# Reading the mutations in a minibinder for a CheX-like protein

The target is a chemotaxis phosphatase CheX-like domain-containing protein from Thermodesulfobacteriota.

Target sequence: MDLDLQKQIIDSTQAVFDTMLMMPLTPGMSLAEKVYEFKNSISGMLGFAGEIQGMLTIHCPQEVAFAITSALLGMDVDEVDADVKDTVGEMANMILGGIKDGFTEHGVEINLAVPTVLAGRSYRVSGMDDASWTTVPFYLDEGELLVELKLKAPK

Starting binder: MRAARVRRDLDEVRGGEVIVLGDRDGDVLQFIKKEPLGDDDAVQVTVYDPRDISEDDEEFRRALRQ

Folding the sequences together gives this model.
């Protein structure tokens, strides 16, 4: 498979922030090491299957999630609630949707599942250790978010 | 995109419980296990590929009956 995963992640994430949120966003270099530990954060996880199988995960510090929710809903946000969790799940949907479009342009079809959201003061997210992975950090005034894509061969 | 499927909140899952994530057709895509990590409200979330899980593992087999 000849997919540039870093490019797919960056293109889709920037498109979502440009078109849906109108928020400045600066991509960083793909990470050399996996990040497992998160504090005061919300993570959205969205599985997919088809010609390849995998999972997209977005990790947001809560201040970043608040800013995104505020931009999307047009209201002040200062605590983790259902709106914030829904927003992080929808961000995962929109970002993977753009990646799916990029995959389709390269002749690869996938179908998305349903987002799962975790919020907490301290947590670890790990697993699927034999998958290919790419994680791209993105920088905002409110902090740094991560978009991670894990891929495995079809079942 | 908001799919026609129910969003799942891991905050509502009790520690040690396994959640099955399926696609639109009901095929299992992943298992997610949430468990306590120490004494301070920390949480471990582990994502499993069902192809890596033994058919004998009662914890994951019980989750499939949900």

The structures here were modeled, so every effect on binding is a prediction rather than a measurement.

## 1. K34->I

The binder mutation K34->I gave a large predicted gain and was carried forward. K34, in the third strand, had no stable target contact, and isoleucine only grazed the target's L118, too little to explain the gain alone.

The binder's first strand also moved. Its V6 gained packing on the target's T116 and backbone pairing with V117, while its R8 lost pairing with P115 and its L10 left T116. Replacing a charge with a hydrophobic, strand-favoring residue may have encouraged this new alignment.

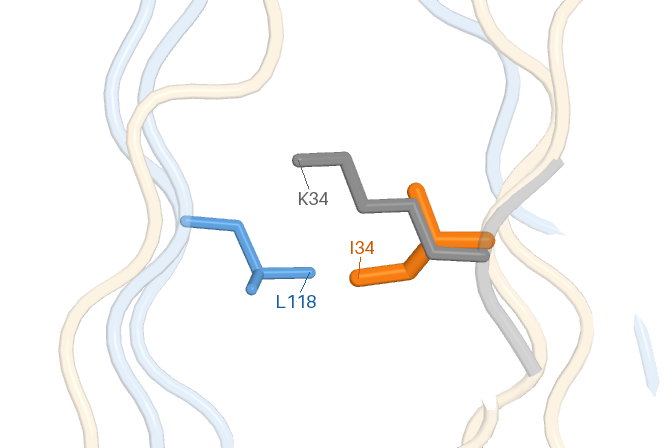
K34->I near the target's L118, with the old side chain gray, the new one orange and target residues blue. The close-ups each come from a single predicted structure, whose polar contacts are dashed; only those that persist from model to model count as bonds in the text.

## 2. A42->D

Predicted binding was unchanged by A42->D. This binder loop position went from brushing the target's S122 to hydrogen bonding with it, while the binder's R5 lost a salt bridge to the target's D86. The design kept alanine.

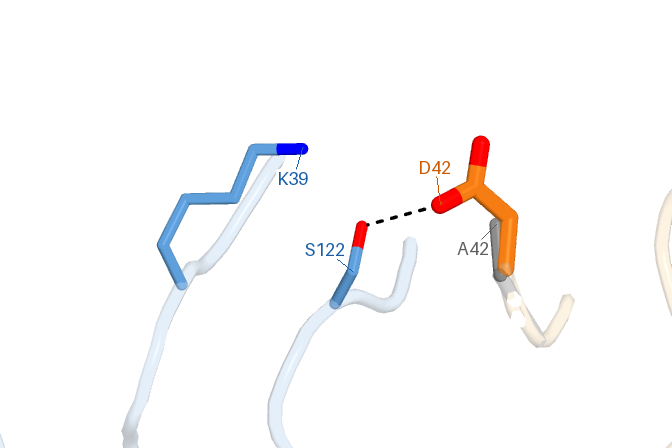
A42->D with the target's K39 and S122.

## 3. V45->D

With V45->D, the binder was predicted to bind far worse, and no reliable complex emerged. Valine, in the fourth strand, had packed against the target's L118 and V125 and paired with the backbone of R124 and S126. Aspartate probably failed because burying a charge there is costly and it suits strands poorly.

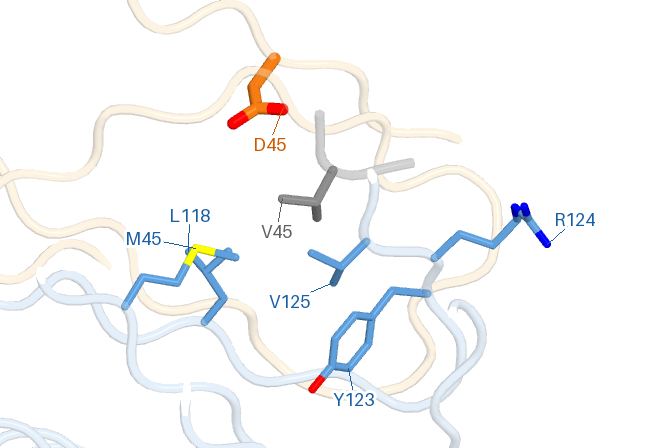
V45->D laid onto the earlier design's pose, with the target's M45, L118, Y123, R124 and V125.

## 4. D11->A

D11->A scored level with the best design so far and was not kept. The binder's loop aspartate had contacted the target's G120 and R121, making a salt bridge and a hydrogen bond with the latter. Alanine merely skimmed the target's A119, though the binder's L10 picked up G120. The salt bridge appeared dispensable.

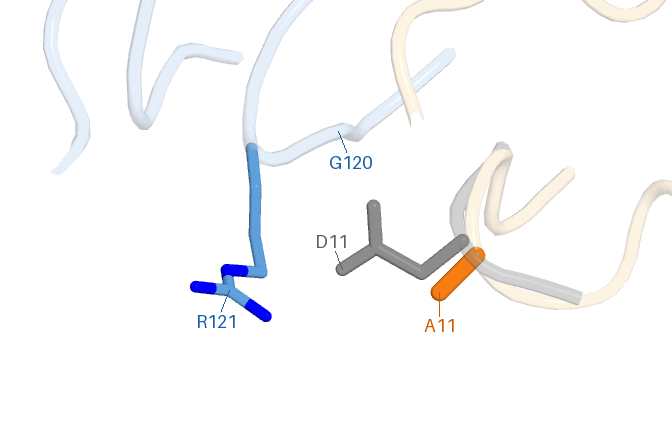
D11->A with the target's G120 and R121.

## 5. R7->Q/R24->Y

R7->Q/R24->Y made no real difference to predicted binding and was dropped. In the binder's first strand, glutamine still lay against the target's K85 but replaced the salt bridge to D86 with a hydrogen bond. Tyrosine gave loop position 24 new packing on the target's V114, while the binder's R5 lost its salt bridge to E90.

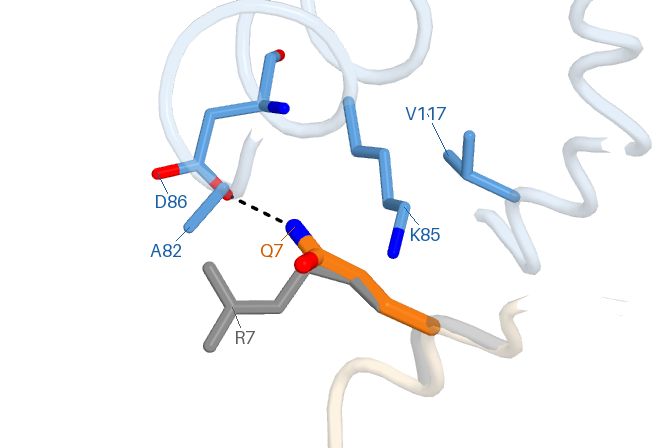
R7->Q with the target's A82, K85, D86 and V117.

## 6. Q30->I/R51->Q

Neither a predicted gain nor a loss came from Q30->I/R51->Q, so both were left behind. In the third strand, isoleucine gave up a hydrogen bond to the target's G54 backbone, kept M55 and added M128. Glutamine at loop position 51 removed a positive charge near the target's K152 and stayed against K155. The extra packing and reduced repulsion may have been offset by the lost hydrogen bond.

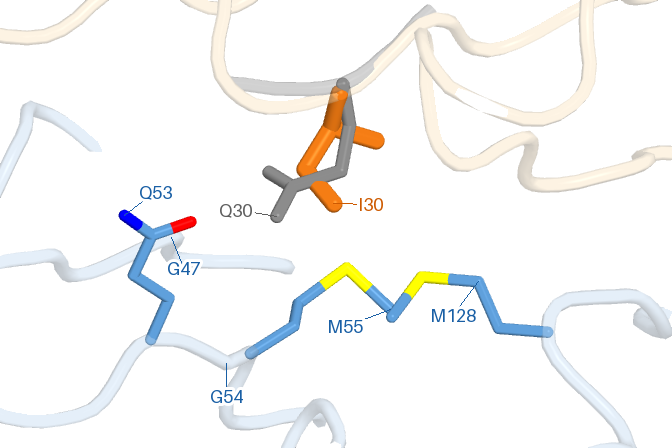
Q30->I with the target's G47, Q53, G54, M55 and M128.

## 7. L10->W

L10->W caused a large predicted loss, leaving no trustworthy binding pose. The binder's loop leucine had nestled against the target's L118, A119 and Y123, with its backbone bonded to A119. Tryptophan is also hydrophobic, so its bulk was the likely problem.

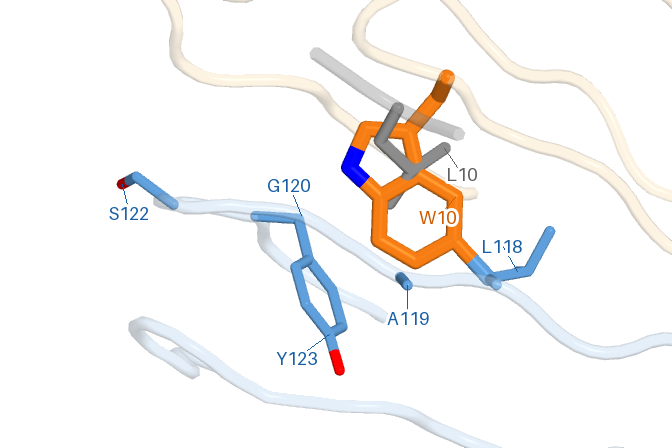
L10->W with the target's L118, A119, G120, S122 and Y123.

## 8. R2->F/L10->I

The R2->F/L10->I variant was predicted to bind about as well as the best design so far, which stayed in place. Near the binder's N terminus, R2 had hardly reached the target's E90, and phenylalanine found no lasting partner. Isoleucine lost side-chain packing on the target's A119 but retained the backbone bond, along with L118 and Y123. A leucine-sized side chain apparently fit where tryptophan had not.

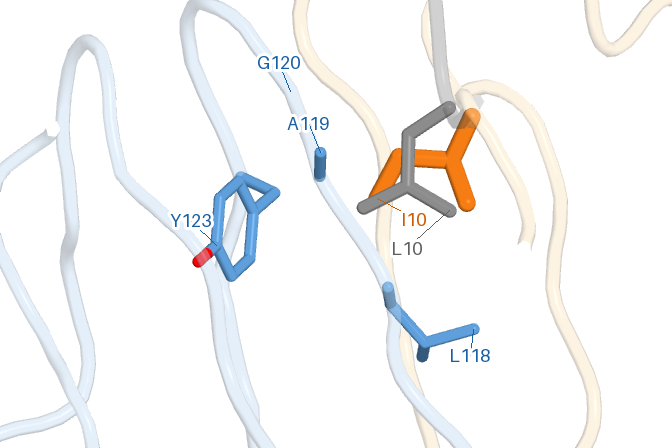
L10->I with the target's L118, A119, G120 and Y123.

## 9. R24->E/L29->Y

Predicted binding improved with R24->E/L29->Y, and both mutations joined I34. In the third strand, L29 had rested on the target's G47 and F48 and made a backbone hydrogen bond to Q53. Tyrosine lost that bond but extended the packing to A49, L112 and A113. Loop position 24 went from no stable contact to a faint touch on the target's V114.

The binder's second strand also engaged, with I19 against the target's T116 and G22 backbone-paired to V114. Broader coverage by the aromatic ring is a plausible explanation, although neither mutation was tested alone.

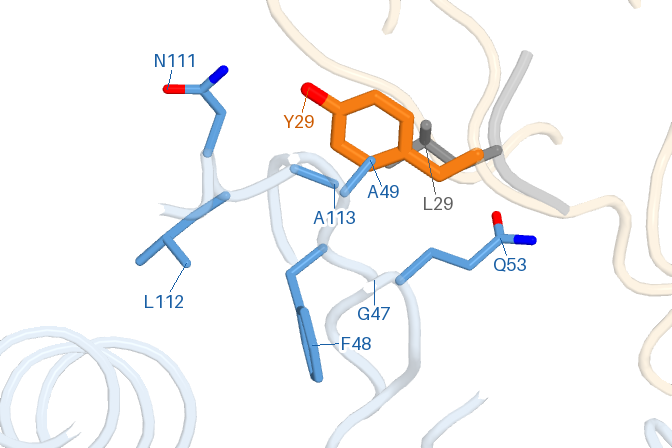
L29->Y with the target's G47, F48, A49, Q53, N111, L112 and A113.

## 10. R7->S/G22->A

R7->S/G22->A left predicted binding where it was and was not adopted. Serine gave up arginine's contacts with the target's A82, K85 and D86, including the salt bridge, and sat against V117 instead. The binder's A22 preserved glycine's backbone pairing with the target's V114. As in variant 5, the bridge from position 7 looked optional.

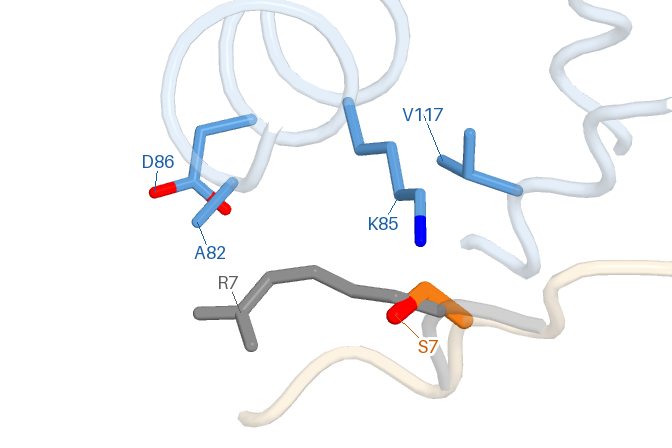
R7->S with the target's A82, K85, D86 and V117.

## 11. A42->D

Tried on the updated design, A42->D again scored about the same and was set aside. Packing on the target's S122 became a hydrogen bond, and the binder's D41 gained a salt bridge to the target's R121. Such polar contacts may barely repay the cost of displacing water.

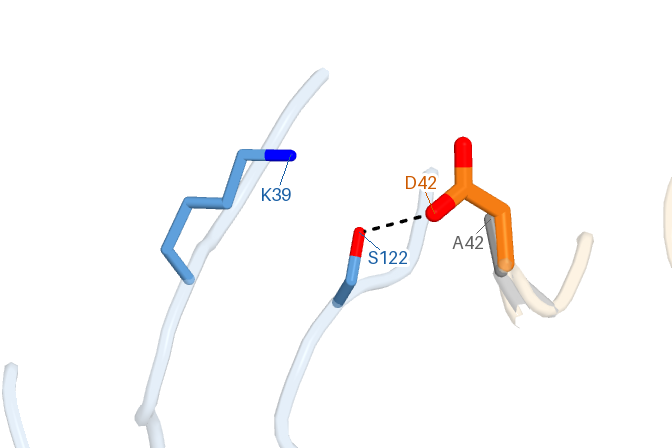
A42->D in the updated design, with the target's K39 and S122.

## 12. R7->S/A42->E

For R7->S/A42->E, predicted binding held steady, and neither mutation was retained. Serine again lost the bridge to the target's D86, only brushing K85 and V117. Glutamate traded packing on the target's S122 for R124 but approached the target's negatively charged E37, which may have canceled any benefit.

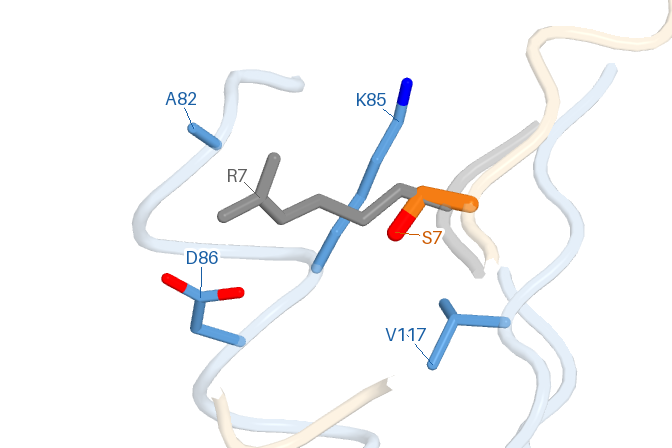
R7->S with the target's A82, K85, D86 and V117.

## 13. R5->A/L10->I

R5->A/L10->I was neutral for predicted binding and did not replace the best design so far. The binder's loop residue R5 had bonded to the target's D86 backbone and formed a salt bridge with E90, whereas alanine simply leaned on P115. Isoleucine behaved as in variant 8, holding the target's L118 and Y123 and the backbone bond to A119. Another salt bridge had gone without an evident net cost.

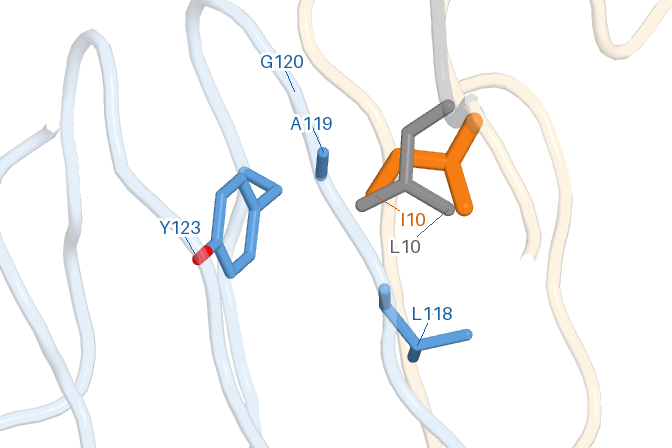
L10->I with the target's L118, A119, G120 and Y123.

## 14. Y29->S/Q44->E

Y29->S/Q44->E reduced predicted binding and was discarded. Serine regained the backbone hydrogen bond to the target's Q53 but lost all of tyrosine's packing on G47, F48, A49, L112 and A113. In the fourth strand, Q44 had hydrogen bonded to the target's S126, while glutamate only skirted R124 and S126. The result fits a preference for a large side chain at binder position 29, though E44 could share the blame.

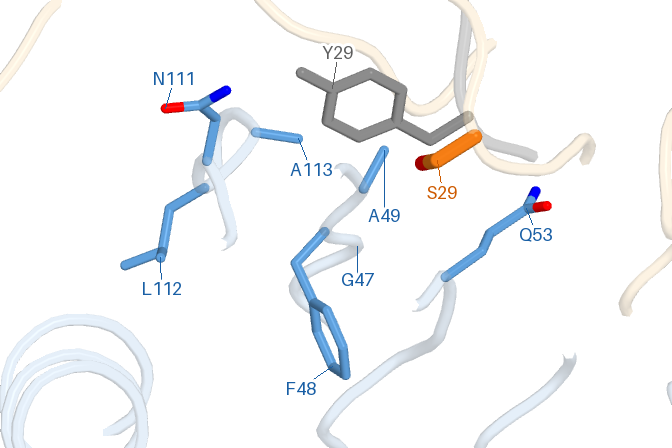
Y29->S with the target's G47, F48, A49, Q53, N111, L112 and A113.

## 15. R7->N/D23->Y

The R7->N/D23->Y variant scored below the best design so far and was rejected. Asparagine lost the target's A82 and D86 and lay against K85 and V117. At loop position 23, tyrosine made only the same marginal contact with the target's L112 and A113 as aspartate had.

Nearby, the binder's I19, Y29 and Q30 lost packing on the target's T116, L112 and M128, respectively. Since other variants had tolerated losing R7, disturbance by the bulky Y23 is a reasonable but unconfirmed explanation.

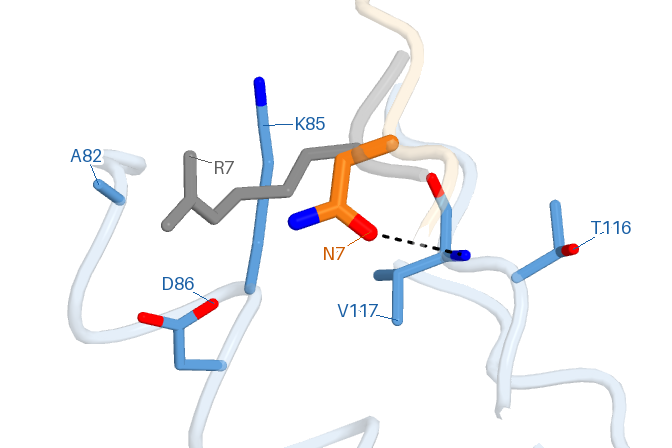
R7->N with the target's A82, K85, D86, T116 and V117.

## 16. L21->V/G22->A

L21->V/G22->A was predicted to bind better, and both second-strand mutations were kept. Valine packed on the target's M55 as leucine had, and alanine maintained backbone pairing with V114. The binder's Q30 shifted from the target's M128 to M55, and its R51 gained contact with P154.

These small changes do not readily explain the gain. Valine favors strands and alanine is less flexible than glycine, so the pair may have steadied this segment. G22->A had brought no gain alongside R7->S, but L21->V was never tested alone.

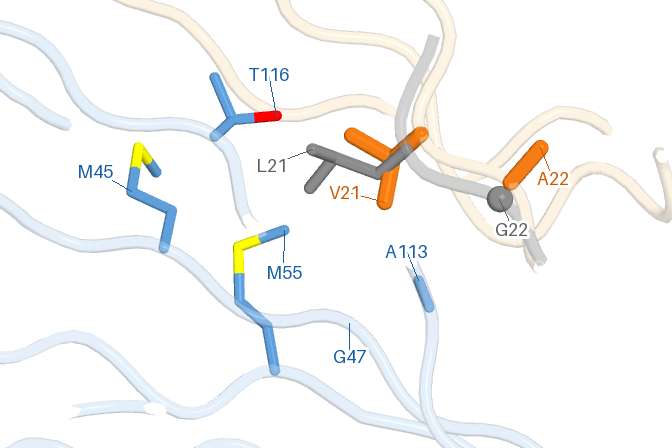
L21->V/G22->A with the target's M45, G47, M55, A113 and T116.

## What this target wants from a binder

The best design overall was variant 16, carrying L21->V/G22->A/R24->E/L29->Y/K34->I. It was predicted to bind far better than the starting binder, with a confidently modeled interface.

Final binder: MRAARVRRDLDEVRGGEVIVVADEDGDVYQFIKIEPLGDDDAVQVTVYDPRDISEDDEEFRRALRQ

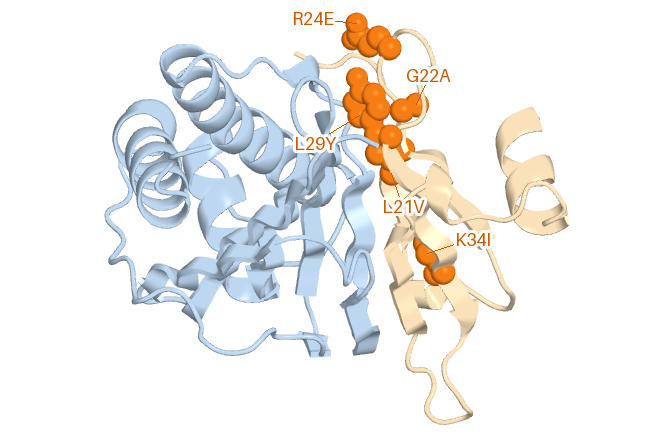
The final complex, with the target pale blue, the binder pale orange and side chains that differ from the start as orange spheres.

The predictions favor backbone pairing backed by well-fitted hydrophobic side chains. Binder residues 6, 8, 10 and 22 paired along the target's V114 to A119, while 43, 45 and 47 paired along S122 to M128.

On the binder, they favor valine at 45 against the target's L118 and V125, and leucine or isoleucine at 10 against L118 and Y123. Isoleucine at 34 gave the largest predicted gain, probably indirectly. Tyrosine at 29, covering the target's G47 to A49 and N111 to A113, and the V21/A22 pair near M55 and V114 were also favored, though only as parts of double mutations.

Avoid aspartate at binder position 45 and tryptophan at 10, and be wary of a small residue at 29 or a bulky one at 23. Salt bridges from positions 5, 7 and 11 looked replaceable, and an acidic residue at 42 brought no predicted benefit.